What makes an antibody grip the bacterial ferric uptake regulator (Fur): one design, one mutation at a time

The target is the bacterial ferric uptake regulation protein, Fur, an iron-responsive repressor of transcription: MNNVNIIESFKRYLKKRGLKWTWQREAIVSLFFAKDVHVSTEELYYEIRKESPKVGYSTVYRTLRLLVEAGLALESRFGDGVVLFEQSHKGKHHDHLICLKCGKIIEFENPKIEEMQKEIAAAKGFQMESHKLEIYGYCRECRE
The binder is an antibody Fv, and its starting sequence, heavy chain then light chain, is: VH: QVQLQQSGPDVVRPGVSVKISCKGSGYNFKLYFVHWVKQSHAKSLEWIGVINPLLGSIKYNQKFKGKAAITVDKSSSTAYLELARLTSEDSAIYYCASQGVASRVLYWGQGTSVTVSS VL: DIVLTQSPATLSVTPGDSVSLSCRASQTVDDNLHWYQQKSHESPRLLIKYASVLESGIPSRFSGSGSGTDFTLSINSVETEDFGMYFCQQQYDFPLTFGAGTKLELK

Modelled complex:
Amino acid sequence: MNNVNIIESFKRYLKKRGLKWTWQREAIVSLFFAKDVHVSTEELYYEIRKESPKVGYSTVYRTLRLLVEAGLALESRFGDGVVLFEQSHKGKHHDHLICLKCGKIIEFENPKIEEMQKEIAAAKGFQMESHKLEIYGYCRECRE
Amino acid sequence: QVQLQQSGPDVVRPGVSVKISCKGSGYNFKLYFVHWVKQSHAKSLEWIGVINPLLGSIKYNQKFKGKAAITVDKSSSTAYLELARLTSEDSAIYYCASQGVASRVLYWGQGTSVTVSS
Amino acid sequence: DIVLTQSPATLSVTPGDSVSLSCRASQTVDDNLHWYQQKSHESPRLLIKYASVLESGIPSRFSGSGSGTDFTLSINSVETEDFGMYFCQQQYDFPLTFGAGTKLELK
């Protein structure tokens, strides 16, 4: 739940995989967990390279993938090939409005939609583990 | 702009403990590591350890395990170094230094003199 | 632990001289080698980061070179304000380590 427990869980996962807790991984993880919204590999990469230009794009991506594998991040893949990462928090998730023209992503959460999703899954005999809701259209700037 | 303000000088007797503070301002405290460094009178600088305020991780130089304890209070943007069971060999200037989590360079506080009278 | 060996221990110079200070690492630190200046009664001040990158606000008479194990800090035309101690520091691996320093003093 808190960051101390999260990082110890990730370190255990790295050790299990025969991987080290490096300064590059700590930088990436620190920047990732400081954000409350989705982030792309590219956004973190540009932020890190301002101070540490030798950190490669693939290092950032692989670290985010390791967080997903450890259950500490969620990966969202969109139709245009864009991949975004967000923190995996119990009881916290965001659904997405995605602009087909400019790629703007607007996060939202609606409890009524959540209840309807649960009702549908139950009615079909599903034990729901997770879901993604993506609404594609045109943002205010791209309409008309 | 990183600004680090350390607590004032201490003169203490052997065997007691001392706690040094380092208050950060002018930056996002949780996105900077806090390091502690010892400088003896005639000696080079010795790294004591580092704490990540956001993630709570700590790493110590082996030489200072059992001597030093590093803590942080995020609500006051303050890091602490506690030195236990002081001897004359602990008399030194102690620096805190901040390092942005994405960088590899240190920005130093003004230092805190600790004198252990024998 | 990575040992940093600085030489010479002391340089006595006249203002206007150009000098070079050496730092040798016991194993590669790539470019994770930084240079600090420390004047009497002051905290260390960053001069050169990543072996060769001049820190903002530092005079251009300072420069750094090298990679791997052998590093040099150069001061072109020393000024009176430059006297003091100079330390190299590596951040390649824990524990972080410092050189013993080179004292730059007036001849």

Residues are numbered straight along each chain as shown, not by an antibody numbering scheme. Every structure and every binding outcome below is a model's computed estimate, plausible perhaps, but not a laboratory measurement.

The site on Fur is mostly helical. It includes Asn3, Val4 and Ile7 near the start of the chain, a helix running from Trp23 through Glu26, Ser30 and Leu31 to Ala34, and a third stretch from Glu47 to Lys54. That gives a greasy surface edged with acidic residues (Glu26, Glu47, Glu51) and one lysine, Lys54. In the starting model the heavy chain does most of the work. Phe33 rests on Glu26, Asn52 and Ser57 hydrogen-bond to Glu26, and Leu54 and Leu55 cover the greasy patch around Ile7, Ser30 and Ala34. Further along, Val101, Ala102, Ser103 and Arg104 line up against Leu31, Ile48, Glu51 and Trp23. The light chain adds a salt bridge from Asp31 to Lys54 and a hydrogen bond from Tyr50 to the backbone of Glu51.

Each mutant below is compared with the parent sequence, meaning the best design at that point. A mutation is carried forward only if it is predicted to improve on that parent.

With light-chain aspartate 30 to glycine, the predicted hold of the binder on the target loosens, so the parent sequence stays. Asp30 sits in the first light-chain loop, where it makes only slight contact with Fur's Lys54, and Gly30 makes no steady contact at all. The likely reason is the loss of a negative charge near a lysine, even though neighboring Asp31 keeps its own salt bridge there.

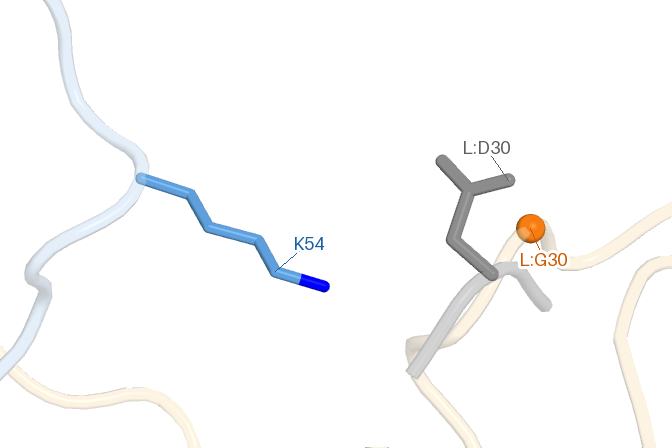
Light-chain aspartate 30 to glycine, with Fur's Lys54 in blue, the old side chain in gray and the new residue in orange. Here and below, any dashes link polar atoms that lie close in one sampled model; the discussion ignores those that don't recur across predictions.

The heavy-chain asparagine 28 to aspartate variant shows better predicted binding, and Asp28 is carried forward. This residue is in the first heavy-chain loop and has no steady contact with Fur before or after the swap. The one recorded change is a loss: light-chain Tyr50 gives up its hydrogen bond to the backbone of Glu51. The contacts therefore don't explain the gain.

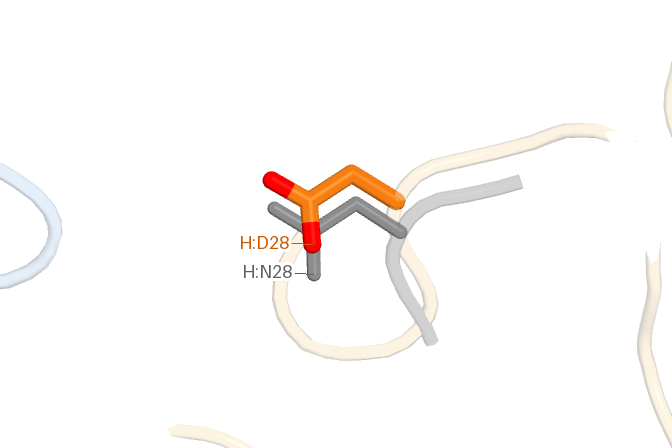
Heavy-chain asparagine 28 to aspartate, with no target residue close enough to be drawn.

Swapped into the parent sequence, the light-chain tyrosine 92 to leucine change is not expected to alter binding to the target, and it is not kept. Position 92 is in the third light-chain loop, and neither Tyr92 nor Leu92 holds a steady contact with Fur. Heavy-chain Ser57 loses its hydrogen bond to Glu26 in this mutant, which suggests that this bond contributes little.

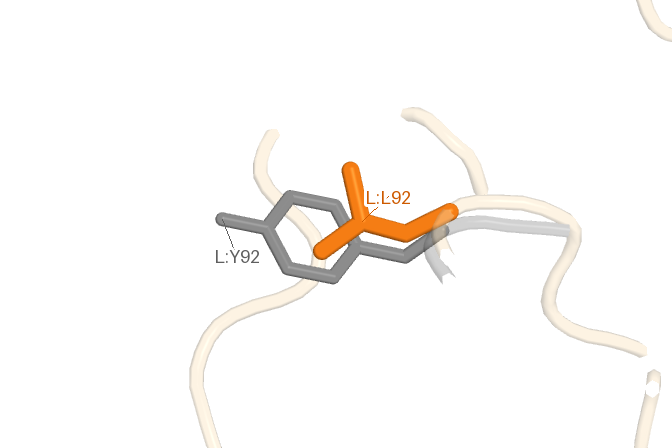
Light-chain tyrosine 92 to leucine, with no target residue close enough to be drawn.

Heavy-chain phenylalanine 33 to tryptophan, compared with the parent sequence, is predicted to reduce affinity for the target by a large margin, so Phe33 stays. Phe33 lies against Glu26 from the first heavy-chain loop. Trp33 keeps that packing and even adds a hydrogen bond to Glu26, so on contacts alone it looks like an upgrade. The larger ring system may simply fit badly here, but the contact list doesn't show it.

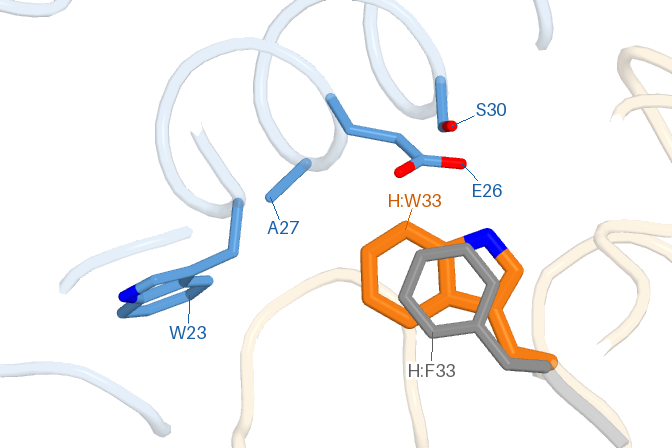
Heavy-chain phenylalanine 33 to tryptophan, shown with Fur residues including Trp23 and Glu26.

Heavy-chain leucine 54 to phenylalanine in the binder, when compared with the parent sequence, produces looser predicted binding, and Leu54 is retained. In the second heavy-chain loop, Leu54 packs against Ser30, Phe33 and Ala34 of Fur while its backbone hydrogen-bonds to Asn3. Phe54 keeps the backbone bond and the packing on Phe33 and Ala34, but trades Ser30 for Asn3. A plausible reading is that the compact leucine suits this patch better than a bulkier aromatic ring.

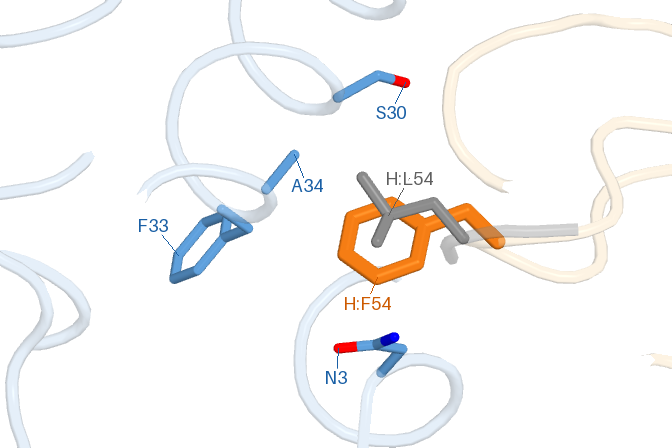
Heavy-chain leucine 54 to phenylalanine, with Fur's Asn3, Ser30, Phe33 and Ala34.

Heavy-chain arginine 104 to tyrosine likely makes the binder, relative to the parent sequence, a much looser binder, and it is dropped. Arg104, in the third heavy-chain loop, packs against Fur's Trp23. For Tyr104 the model can't settle on a reliable placement, so its new contacts can't be read. Losing a long, positively charged side chain beside an aromatic ring may be part of the cost.

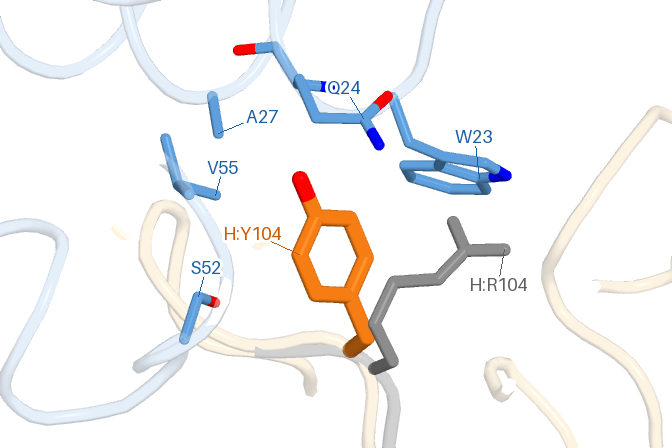
Heavy-chain arginine 104 to tyrosine, shown with Fur residues including Trp23 and Ser52.

With heavy-chain lysine 30 to tyrosine, the binder's hold on the target is predicted to loosen, so Lys30 remains. Lys30 only grazes Ala34, and Tyr30 has no steady contact. Elsewhere, heavy-chain Leu55 picks up packing on Asn3 while Ser57 loses its hydrogen bond to Glu26. That same loss came with no predicted penalty in the first leucine 92 mutant, so it is a weak explanation here. Removing lysine's positive charge may matter more, though the contacts don't prove it.

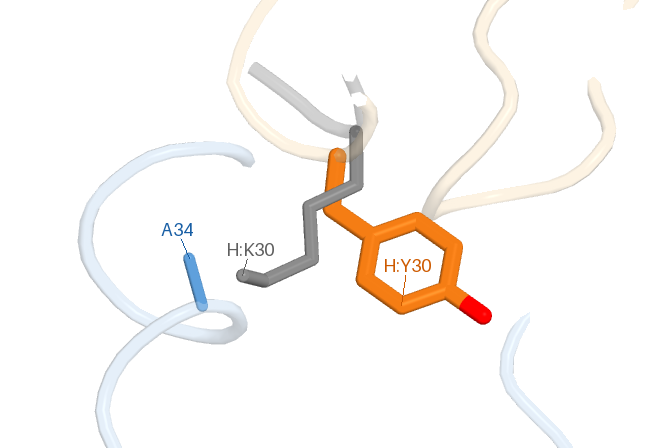
Heavy-chain lysine 30 to tyrosine, with Fur's Ala34.

The heavy-chain alanine 102 to histidine variant shows far poorer predicted binding, and Ala102 stays. Ala102 is a small residue in the third heavy-chain loop that packs on Ile48 and hydrogen-bonds to Ser52 through its backbone. His102 keeps the backbone bond but swaps the greasy Ile48 contact for one with Glu51. The larger, more polar side chain probably doesn't suit a spot where alanine sits against isoleucine.

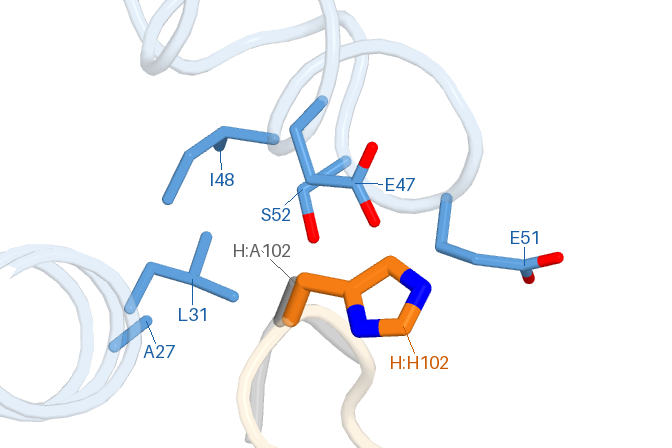
Heavy-chain alanine 102 to histidine, shown with Fur residues including Ile48, Glu51 and Ser52.

Swapped into the parent sequence, the light-chain phenylalanine 94 to asparagine change is predicted to boost binding to the target, and Asn94 is carried forward. Position 94 is in the third light-chain loop, and neither residue has a steady contact with Fur. The mutation replaces a greasy aromatic side chain with a small polar one, but nothing in the contacts explains why that should help.

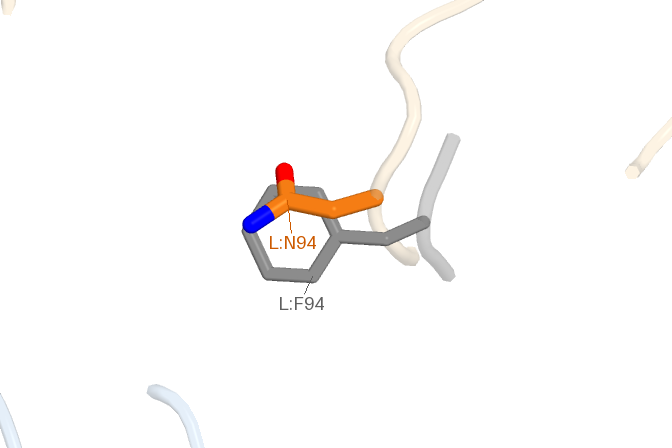
Light-chain phenylalanine 94 to asparagine, with no target residue close enough to be drawn.

Light-chain tyrosine 92 to leucine, tried again now that Asn94 is next door but one and compared with the new parent sequence, is predicted to preserve affinity for the target. It is not kept. Tyr92 still has no steady contact, and Leu92 manages only a slight touch on Trp23. So fleeting a contact would not be expected to add much.

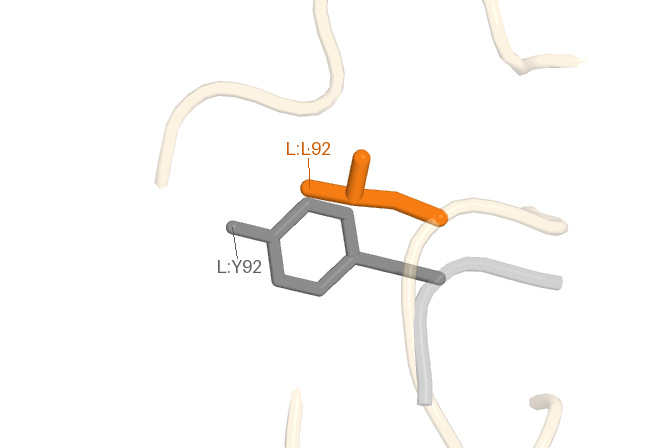
Light-chain tyrosine 92 to leucine in the parent carrying Asn94, with no target residue close enough to be drawn.

Heavy-chain glycine 56 to leucine in the binder, when compared with the parent sequence, produces equivalent predicted binding, and Gly56 stays. Gly56, in the second heavy-chain loop, makes slight contact with Val4, and Leu56 packs on it properly. Lys30 also gains packing on Ala34, but Leu55 loses a backbone-to-backbone hydrogen bond with Val4. The new greasy contact and the lost bond may roughly cancel.

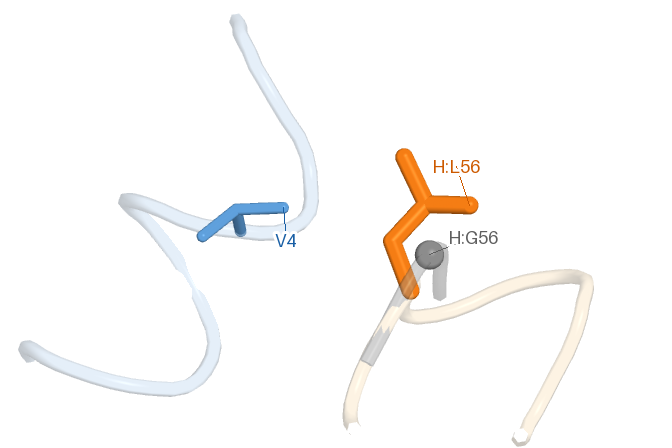
Heavy-chain glycine 56 to leucine, with Fur's Val4.

Heavy-chain alanine 102 to asparagine likely makes the binder, relative to the parent sequence, a far looser binder, so alanine holds its place again. Asn102 keeps the packing on Ile48 and the backbone bond to Ser52, then adds packing on Glu51 and a side-chain hydrogen bond to the backbone of Glu47. Despite those extras, the whole predicted pose shifts. The bigger side chain may be forcing that move.

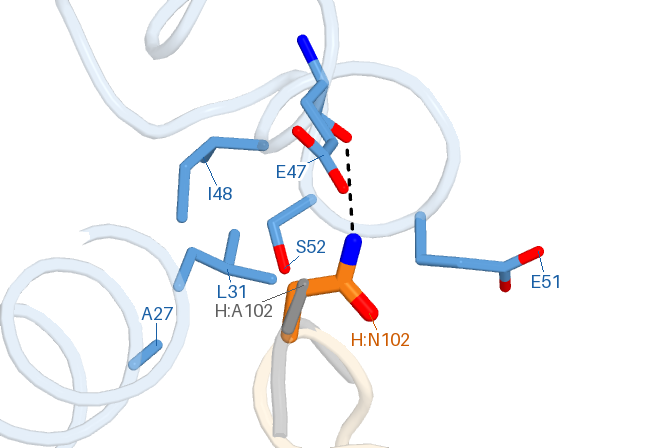
Heavy-chain alanine 102 to asparagine, shown with Fur residues including Glu47, Ile48 and Ser52.

With heavy-chain phenylalanine 33 to arginine, the hold of the binder on the target is expected to loosen, and Phe33 stays. Arg33 still packs on Glu26 and adds a salt bridge to it, while Leu55 gains packing on Trp21. Opposite charges look ideal on paper, yet the prediction goes the other way. As with tryptophan, a larger side chain may cost more here than its new contact returns.

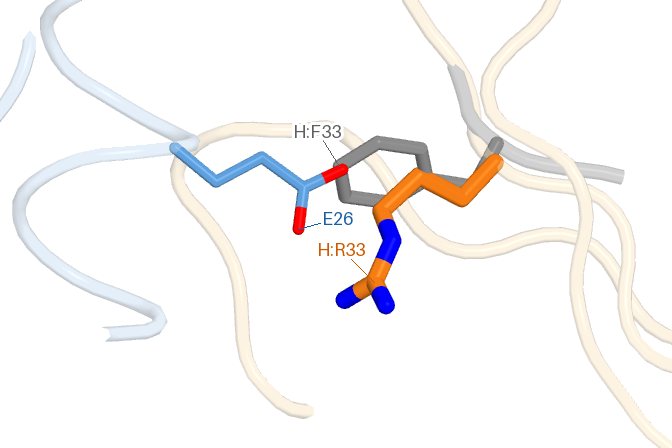
Heavy-chain phenylalanine 33 to arginine, with Fur's Glu26.

The light-chain proline 95 to serine variant shows unchanged predicted binding, and Pro95 is kept. This position, in the third light-chain loop, has no steady contact with Fur in either form. Next to it, Asn94 gains a hydrogen bond to Glu26. One extra polar contact evidently isn't enough to move the prediction.

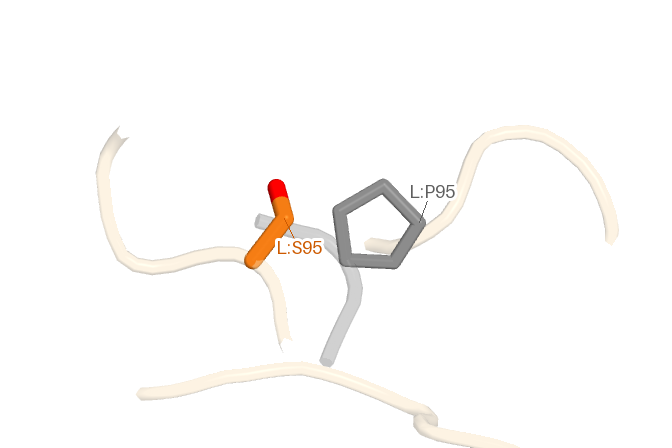
Light-chain proline 95 to serine, with no target residue close enough to be drawn.

Swapped into the parent sequence, the heavy-chain alanine 102 to methionine change is predicted to impair binding to the target severely, and it is not kept. Met102 holds on to Ile48 and the backbone bond to Ser52, and adds packing on Leu31, Glu47 and Glu51. This side chain is greasy, so polarity can't be the common fault at position 102. Size is the simpler inference, since histidine, asparagine and methionine are all larger than alanine.

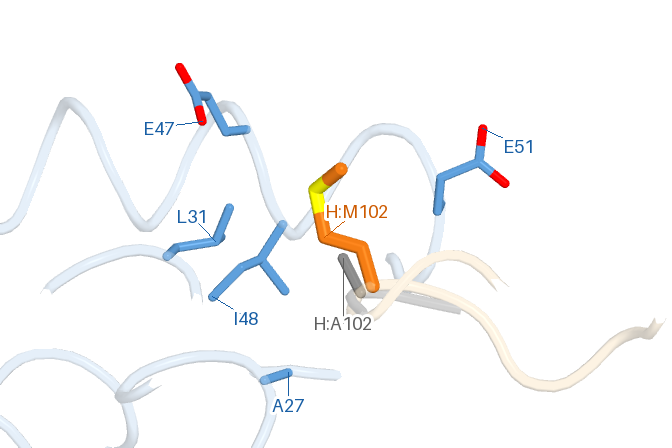
Heavy-chain alanine 102 to methionine, shown with Fur residues including Leu31, Glu47, Ile48 and Glu51.

Heavy-chain glycine 100 to tyrosine, compared with the parent sequence, is predicted to enhance affinity for the target, and Tyr100 is carried forward. Gly100, at the start of the third heavy-chain loop's contact stretch, has no steady contact with Fur. Tyr100 packs on Leu31 and Glu51 and hydrogen-bonds to Glu47. An aromatic ring with a polar hydroxyl plausibly suits a spot that is part greasy, part acidic.

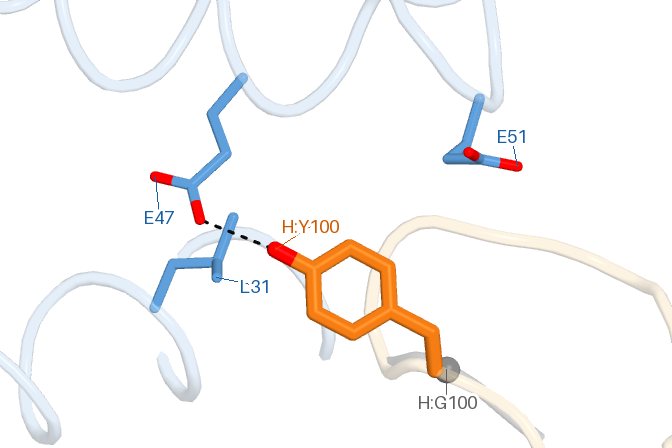
Heavy-chain glycine 100 to tyrosine, with Fur's Leu31, Glu47 and Glu51.

The overall best design carries heavy-chain Asp28 and Tyr100 and light-chain Asn94, and is predicted to bind far better than the starting sequence: VH: QVQLQQSGPDVVRPGVSVKISCKGSGYDFKLYFVHWVKQSHAKSLEWIGVINPLLGSIKYNQKFKGKAAITVDKSSSTAYLELARLTSEDSAIYYCASQYVASRVLYWGQGTSVTVSS VL: DIVLTQSPATLSVTPGDSVSLSCRASQTVDDNLHWYQQKSHESPRLLIKYASVLESGIPSRFSGSGSGTDFTLSINSVETEDFGMYFCQQQYDNPLTFGAGTKLELK

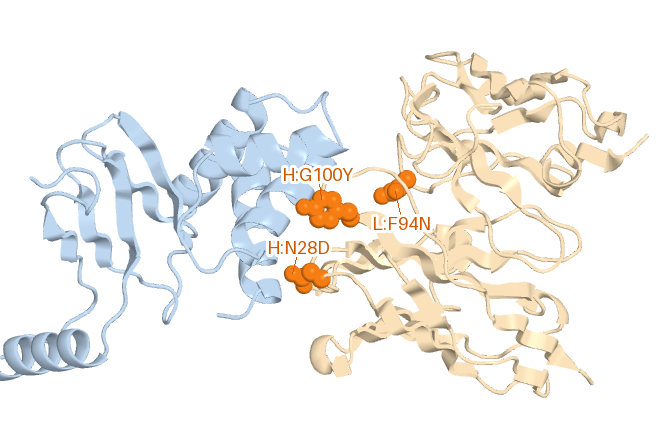
The whole final complex, with Fur in pale blue, the binder in pale orange and the side chains that differ from the start as orange spheres.

So what does this site want from a binder? The predictions favor a heavy chain that carries most of the interface. Keep phenylalanine at 33 against Glu26, as both tryptophan and arginine are predicted to be worse despite extra polar contacts. Keep leucine at 54 over phenylalanine, on the patch formed by Ser30, Phe33 and Ala34. Keep alanine at 102, where three larger side chains of different character all do far worse. Arginine at 104, on Trp23, is strongly preferred to tyrosine, and lysine at 30 is also preferred to tyrosine, though for less obvious reasons.

The clearest opening is at heavy-chain 100, where tyrosine fills an unused spot between Leu31 and the acidic pair Glu47 and Glu51. On the light chain, acidic residues near Lys54 look worth keeping: losing Asp30 is predicted to hurt, and Asp31 holds the salt bridge in the final model. Asp28 and Asn94 are each predicted to help, but without direct contacts to say why, so treat them as observations rather than rules. Light-chain 92 and 95 and heavy-chain 56 tolerate the single swaps tried there.

The main thing to avoid is judging a mutation by counting its new contacts. At positions 33 and 102, side chains that gain hydrogen bonds, a salt bridge or extra packing are still predicted to bind worse. Here the predictions favor leaving the well-fitted residues alone and adding side chains where the interface has room.